Side-chain changes in a minibinder against a UPF0102 protein

The target was the UPF0102 protein SAMN05660706_10626 from Eubacteriales.

Target sequence: MTLQRRRLGIRGENIAASYLQKKGLRIVERNYRCRLGEIDIIARDGGCLIFVEVRTKSTRTFGLPQESITAAKVRKLRRLAQYYLVQRSMGELNVRFDVVAVNCVEDMQITHIENAF

Starting binder sequence: GETEEERKERIARHVRGQAASIRANRENYIAGDADELPGIIELLEMIIRYLERSIPTLARFGFEEDAEALRELLADMRRVLAYVQRRLAASQ

Backbone model:
């Protein structure tokens, strides 16, 4: 069971990355980590840098994607994004935060929420 | 290809973008749980160093309005750092 959930999570991230690429986004990094936290996918669309949180859920206990993002998580992701922009000298880029929810039980249903916060 | 004037404007545009982002995230530097404060301090120190280096560059390039705006932002970020440092000290 635990291995199954881990494999579904990894598969969900791969599906999310492929989905974003098919939408025309360029994947810049995956699984970025620093002292301020981690982000699943960082993508770019022209002058916009997109920080993507990937959610992989089963239908039986699946909640709405936006219900899972706390104010604390939002603050952490915004600080992480700022750290990334300053470190990489990318301050001219617009910043966007997206959620991609992948339901791996129901035909890999994808919900993409642009500008989730 | 790129002229010196175009290079200076590109650098100024990058710095203006960073400054706008820093301003937009001010509340996120102030807010944080006690275990997040060391990371926030590291971020603020990096921001301050960035501003300290960028100000003389903008002034040298003749972007005096931009340099002055950054001096105000630098002063504000130093105040924010001091506040977060006090929060960390109080939490220990």
């Amino acid at each position: 069971m635990t291995l199954q959930r881990r494999r579904l999570g990894i598969r969900g991230e791969n599906i999310a990355a492929s989905y974003l690429q098919k939408k025309g986004l360029r994947i810049v990094e995956r699984n970025y980590r620093c002292r301020l936290g981690e982000i699943d996918i960082i993508a770019r669309d022209g002058g916009c840098l997109i920080f993507v949180e990937v959610r992989t859920k089963s239908t039986r206990t699946f909640g709405l994607p936006q219900e899972s993002i706390t104010a604390a998580k939002v603050r952490k992701l915004r600080r992480l994004a700022q750290y990334y922009l300053v470190q990489r000298s990318m301050g001219e880029l617009n910043v966007r935060f997206d959620v991609v929810a992948v339901n791996c039980v129901e035909d890999m249903q994808i919900t993409h929420i642009e500008n989730a916060f | 290809g790129e002229t010196e004037e175009e290079r200076k404007e590109r650098i100024a545009r990058h710095v203006r973008g960073q400054a706008a982002s820093i301003r937009a995230n001010r509340e996120n530097y102030i807010a944080g749980d006690a275990d997040e404060l060391p990371g926030i301090i590291e971020l603020l120190e990096m921001i301050i160093r960035y501003l300290e280096r960028s100000i003389p560059t903008l002034a040298r390039f003749g972007f005096e309005e931009d340099a002055e705006a950054l001096r105000e932002l630098l002063a504000d970020m130093r105040r924010v750092l001091a506040y977060v440092q006090r929060r960390l000290a109080a939490s220990q």

All structures and binding outcomes described here were predicted by computation, and none was measured.

When it came to N28Y, in the binder's first helix, predicted binding got far better. Asn28 had rested against the target's Arg75 and Arg79. The tyrosine lay against Arg75 and Arg78 and kept the backbone hydrogen bond to Arg79, while binder Ile22 gained a backbone hydrogen bond to target Gln82. Reaching the long Arg78 side chain probably helped. This mutant became the baseline.

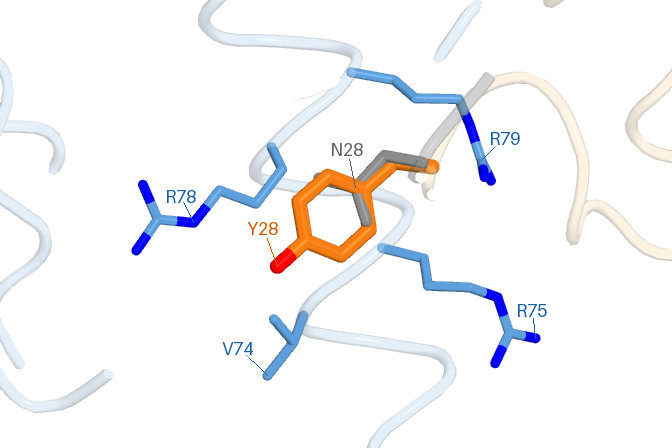
N28Y, with the old side chain in gray, the new one in orange, and target Val74, Arg75, Arg78 and Arg79 in blue. Only one of the repeated predictions is pictured each time, with dashes for its possible hydrogen bonds; only those that persist from model to model count as bonds in the text.

Against that baseline, N25S was predicted to be equivalent. Serine, also small and polar, hydrogen-bonded to target Gln82 as the asparagine had. Binder Ile22 and Tyr29 lost their bonds to Gln82, and binder Met46 left target Gln87, at no evident cost. Asn25 stayed.

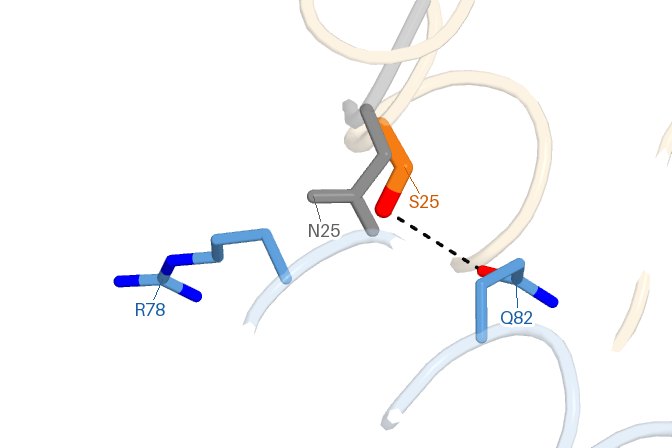
N25S beside target Arg78 and Gln82.

For the loop mutant D33E, the computed result was parity with the baseline. The aspartate had only grazed target Arg75, whereas the longer glutamate formed a salt bridge with it. Such pairs often add little when water competes for them, which may have applied here. The change was not kept.

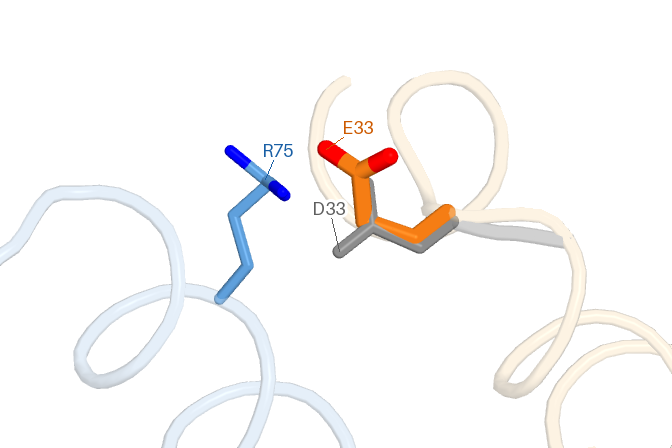
D33E beside target Arg75.

I'd call L43F with M46V a heavy loser for predicted binding. In the binder's second helix, Leu43 had nestled among target Leu36, Arg79, Gln82 and Tyr83, and Met46 had covered target Tyr83, Val86 and Gln87. The mutant could not be placed reliably. A crowding ring, a shortened side chain or both could have been responsible.

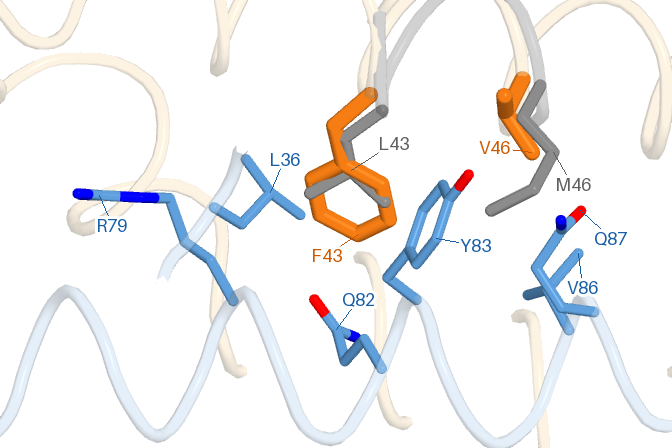
L43F and M46V with target Leu36, Arg79, Gln82, Tyr83, Val86 and Gln87.

The computation for Y28E gave weaker binding. The glutamate held no lasting contact with the target, giving up the tyrosine's packing against Arg75 and Arg78 and its backbone bond to Arg79. Binder Ile22 also lost its bond to target Gln82. A negative charge near arginines was apparently no substitute for actually lying against them.

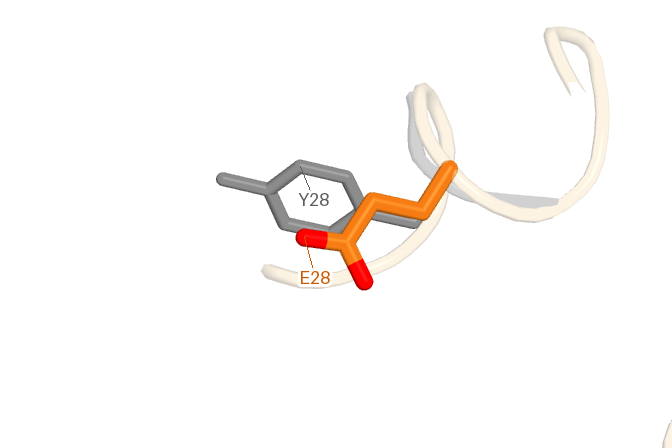
Y28E, with the old binder laid onto the new pose and no target residue near enough to draw.

With L43Y, predicted binding got far worse. The leucine's contacts with target Leu36, Arg79, Gln82 and Tyr83 gave way to a complex too uncertain to interpret. Since this change came alone, position 43 was clearly sensitive. My inference is that the site suited a compact aliphatic group and could not accommodate a rigid ring with a polar tip.

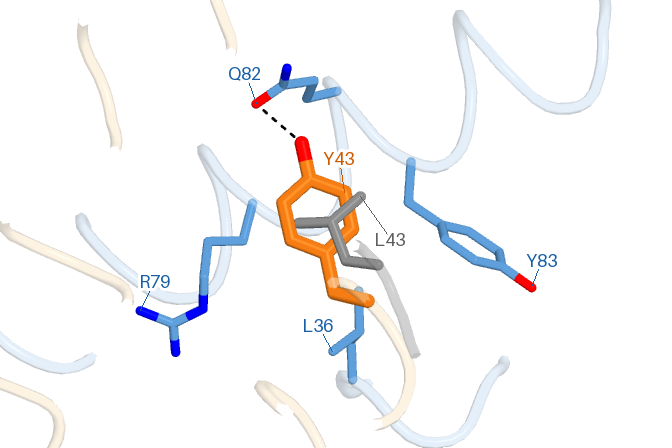
L43Y among target Leu36, Arg79, Gln82 and Tyr83.

Set against the baseline, I40D with L43E came out far worse in the prediction. Binder Ile40 and Leu43 had both leaned on target Arg79, and no dependable arrangement emerged without them. Acids might seem natural partners for arginine, but these probably removed nonpolar packing and put charge where it would be costly to bury. Their separate effects were unresolved.

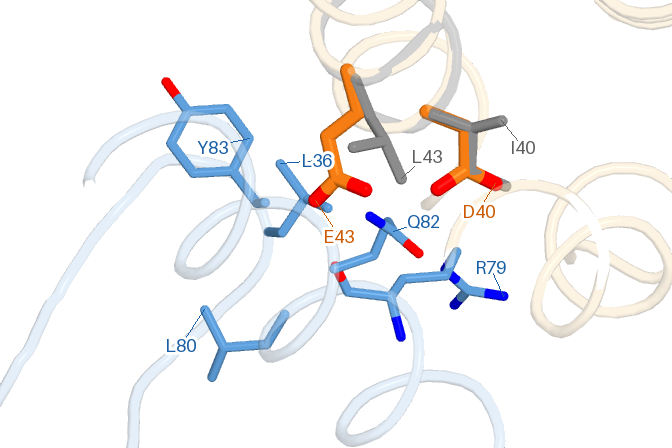
I40D and L43E laid onto the earlier pose, with target Leu36, Arg79, Leu80, Gln82 and Tyr83.

For the mutant combining D33E and L43F, modelled binding showed a large loss. Binder Asp33 had been marginal to the interface and Leu43 central, and the mutant had no trustworthy pose. Because D33E alone had been neutral, the phenylalanine was the likely cause, suggesting that even a ring without a hydroxyl fitted poorly here.

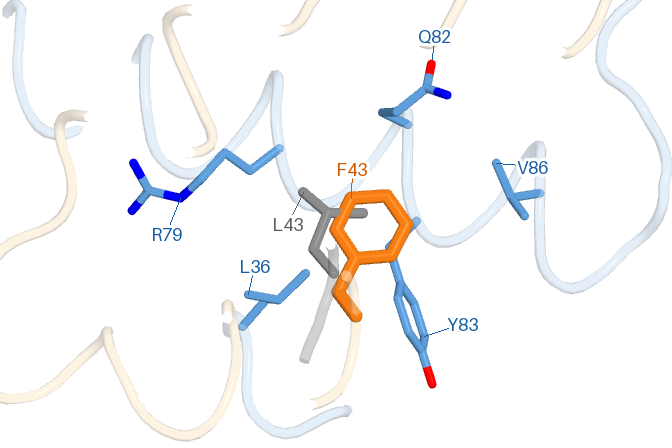
L43F with target Leu36, Arg79, Gln82, Tyr83 and Val86.

I'd call R10E with E42D neutral for predicted binding. Binder Arg10 had only brushed target Glu92, and its replacement found no steady partner. The shorter Asp42 kept the salt bridge to target Arg35 but lost the glutamate's packing there and its contacts with target Tyr83. The bond from binder Ile22 to target Gln82 went too. Those extras seemed dispensable, and the baseline stood.

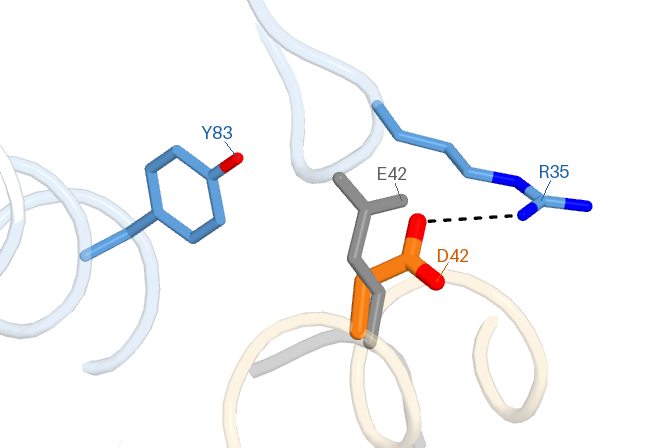
E42D beside target Arg35 and Tyr83.

Computed binding for Y29N was essentially unaltered. Asparagine preserved the hydrogen bond to target Gln82 without the ring's packing. Binder Ile47 came against Gln82, while binder Ser21, Ile22 and Asn25 lost their bonds to it. The network around this glutamine appeared able to rearrange at little cost. Tyr29 was retained.

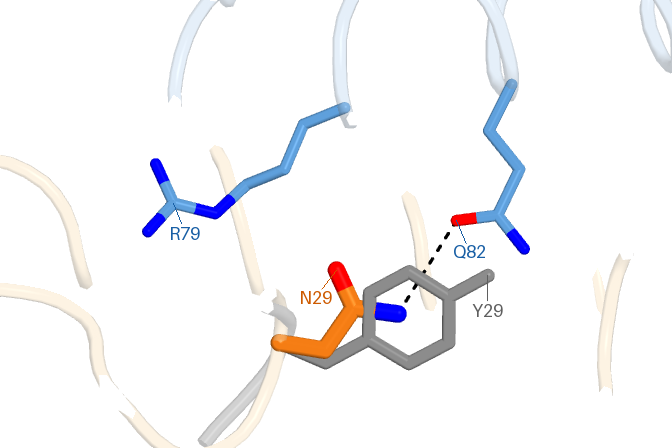
Y29N beside target Arg79 and Gln82.

As for G39F with M46W, predicted binding got much worse. Binder Gly39 had sat at the edge of target Arg35 and Leu36, and Met46 had stretched across target Tyr83, Val86 and Gln87. Either large ring might have obstructed the approach of the second helix, but without a reliable model of the complex I could not assign the blame.

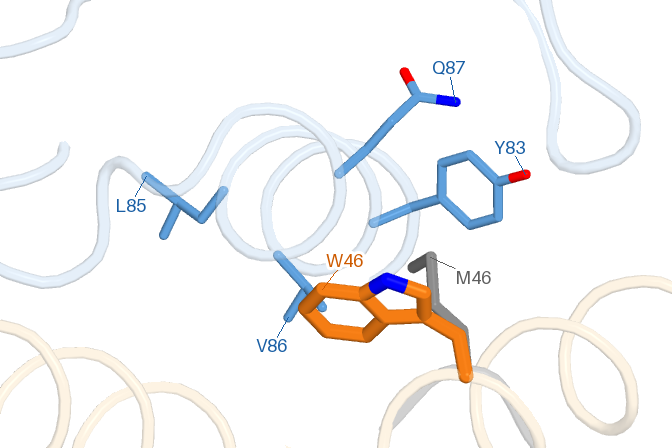
M46W laid onto the earlier pose, with target Tyr83, Leu85, Val86 and Gln87.

Compared with the baseline, H14S with Q18M was predicted to bind better. In the first helix, His14 had rested on target Ser89 and Met90, whereas serine hydrogen-bonded to target Glu92 and the backbone of Ser89 and Gly91. Binder Met18 gave up the glutamine's hydrogen bonds to the target backbone, kept its packing against Leu85, Val86 and Gly91, and extended it to Ser89 and Met90.

Nearby, binder Tyr50 reached target Ser89. At target Gln82, binder Asn25 traded a hydrogen bond for packing and Ile22 lost its bond. A small polar group and a flexible nonpolar one plausibly fitted this helix end and loop more closely, though neither change could be credited alone. Both joined N28Y in the new baseline.

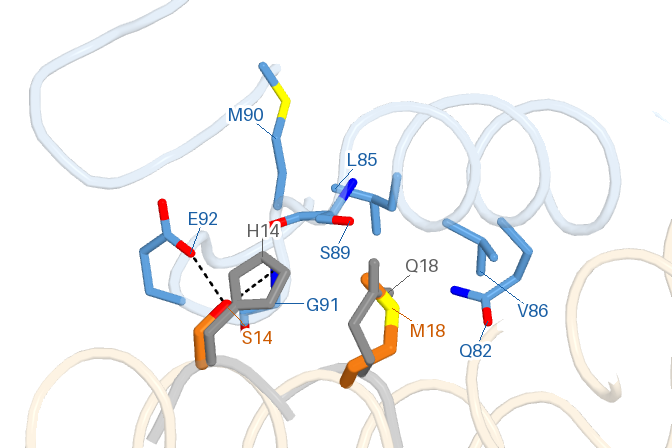
H14S and Q18M with target Leu85, Val86, Ser89, Met90, Gly91 and Glu92.

The predicted result for M46L was parity with this new baseline. Leucine covered target Tyr83, Val86 and Gln87 just as methionine had, so a medium-sized nonpolar side chain seemed sufficient. Met46 stayed.

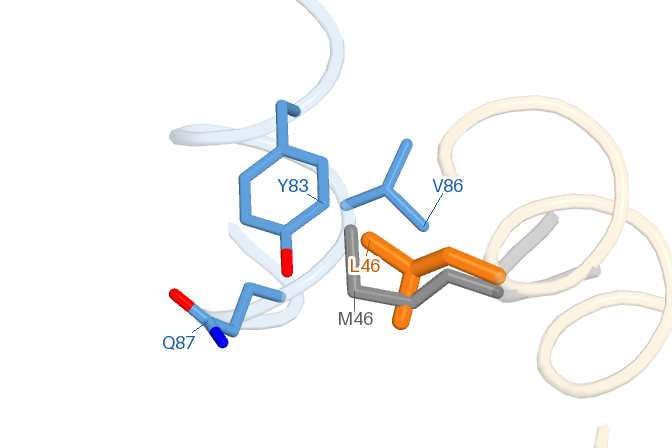
M46L against target Tyr83, Val86 and Gln87.

I'd call G39M neutral for modelled binding. Methionine lay against target Leu36, which the glycine had scarcely reached. However, binder Leu43 lost its own contact with Leu36, and binder Glu42 shifted there from target Tyr83. The packing looked redistributed more than increased, and the change was not carried forward.

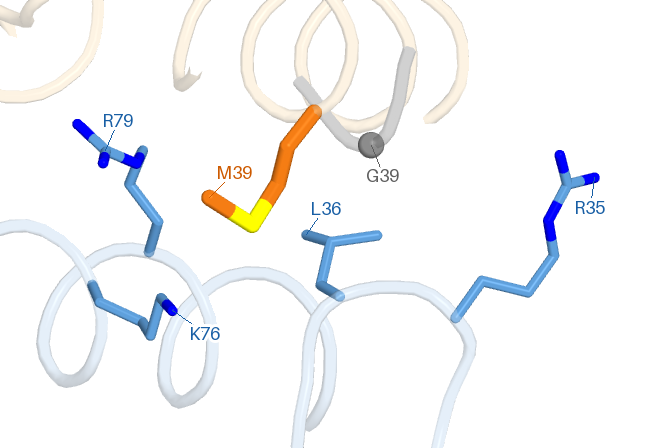
G39M with target Arg35, Leu36, Lys76 and Arg79.

The computation for S14P left binding about the same. Proline rested against target Glu92 in place of the serine's hydrogen bonds to Ser89, Gly91 and Glu92. Those bonds therefore seemed inessential, or packing made up for them. The baseline kept Ser14.

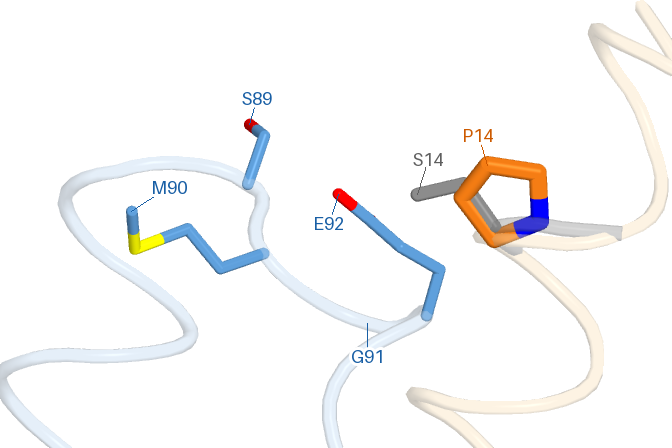
S14P beside target Ser89, Met90, Gly91 and Glu92.

When it came to D33Y, predicted binding stayed where it was. The aspartate had skimmed target Arg75, and the much larger tyrosine still only skimmed Ala72 and Arg75. Binder Asn25 lost its packing against target Gln82. Position 33 looked too peripheral to matter much, and the aspartate remained.

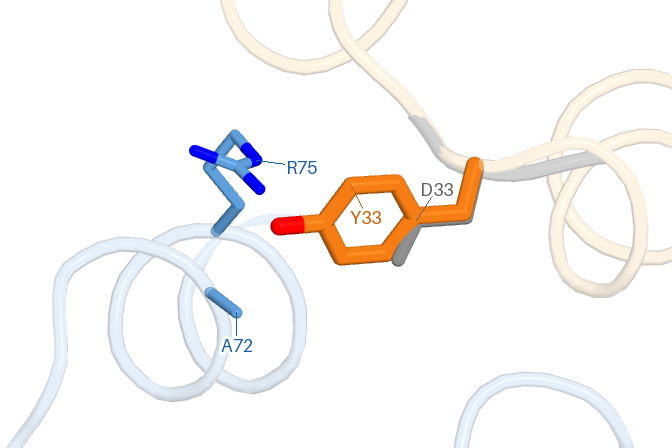
D33Y near target Ala72 and Arg75.

Relative to the baseline, S14T was computed to be equivalent. Threonine kept the hydrogen bond to target Glu92 but not those to the loop backbone, and binder Tyr50 slipped off target Ser89. As with proline, this suggested some latitude among small side chains at position 14. The change was not adopted.

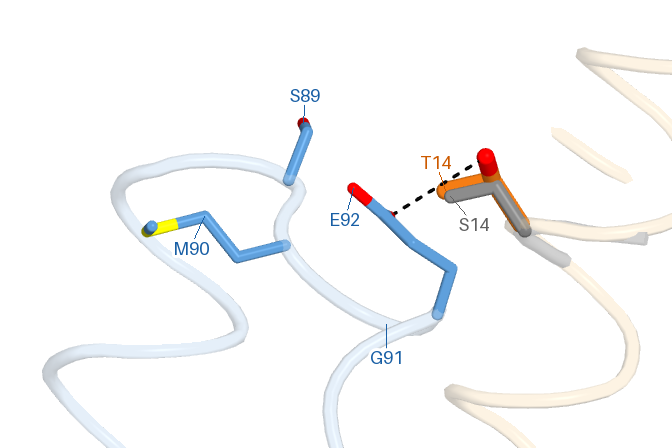
S14T beside target Ser89, Met90, Gly91 and Glu92.

For E42L with I47K, the result was a large loss in predicted binding. Binder Glu42 had formed a salt bridge with target Arg35 and a hydrogen bond with Tyr83, while leucine made no lasting contact. Binder Ile47 had lain just within reach of target Val86, but the lysine hydrogen-bonded to target Asn94 and the Val95 backbone, with the binder docked differently. Removing the acid, adding the lysine or both may have displaced it.

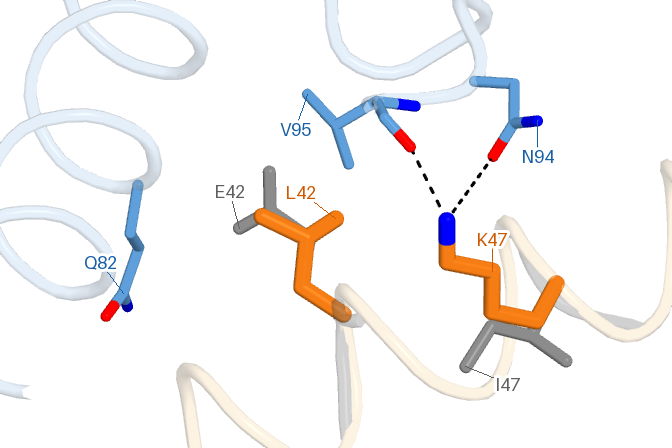
E42L and I47K, with the old binder laid onto the new pose, near target Gln82, Asn94 and Val95.

I'd call T3E with Y28D neutral for predicted binding. Binder position 3 had no steady target contact before or after. Asp28 preserved the tyrosine's packing against target Arg75 and Arg78 and its backbone bond to Arg79. Glutamate had failed to do this, although in an earlier baseline, so holding these contacts probably mattered more than having a ring. Neither change was kept.

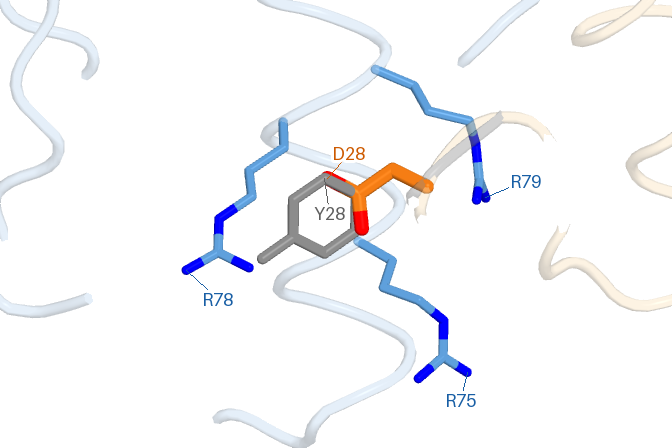
Y28D with target Arg75, Arg78 and Arg79.

The best design overall carried H14S, Q18M and N28Y. It was predicted to bind far better than the start, with a confidently modelled interface.

Final binder sequence: GETEEERKERIARSVRGMAASIRANREYYIAGDADELPGIIELLEMIIRYLERSIPTLARFGFEEDAEALRELLADMRRVLAYVQRRLAASQ

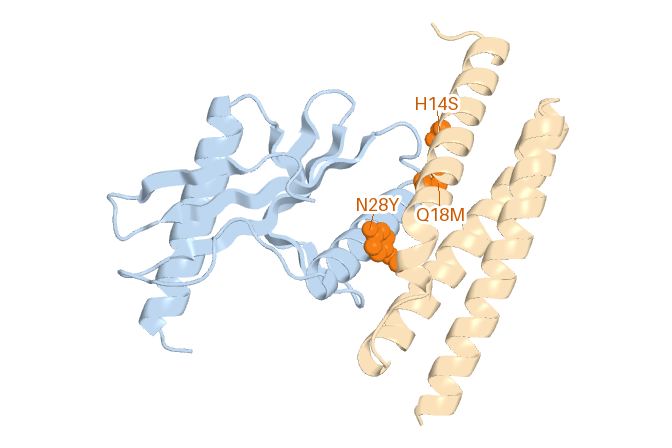
The final complex, with the target pale blue, the binder pale orange and side chains that differ from the start as orange spheres.

The predictions favored a binder that covered the target helix from Arg75 to Gln87 with nonpolar side chains of moderate size. On the binder, that meant Leu43 at the center, Ile40 beside it, and methionine or leucine at 46. They also favored a residue at 28 that lay against target Arg75 and Arg78, as tyrosine and aspartate did, and a small residue at 14 together with Met18 facing the target loop from Ser89 to Glu92. Either acid at binder position 42 served to pair with target Arg35, while positions 25, 29 and 33 tolerated the changes tried.

The clearest things to avoid were an aromatic ring at binder position 43 and, less severely, glutamate at 28. The predictions also went strongly against acids at 40 and 43, large rings at 39 and 46, and leucine at 42 with lysine at 47, although each of those was tested only as a pair.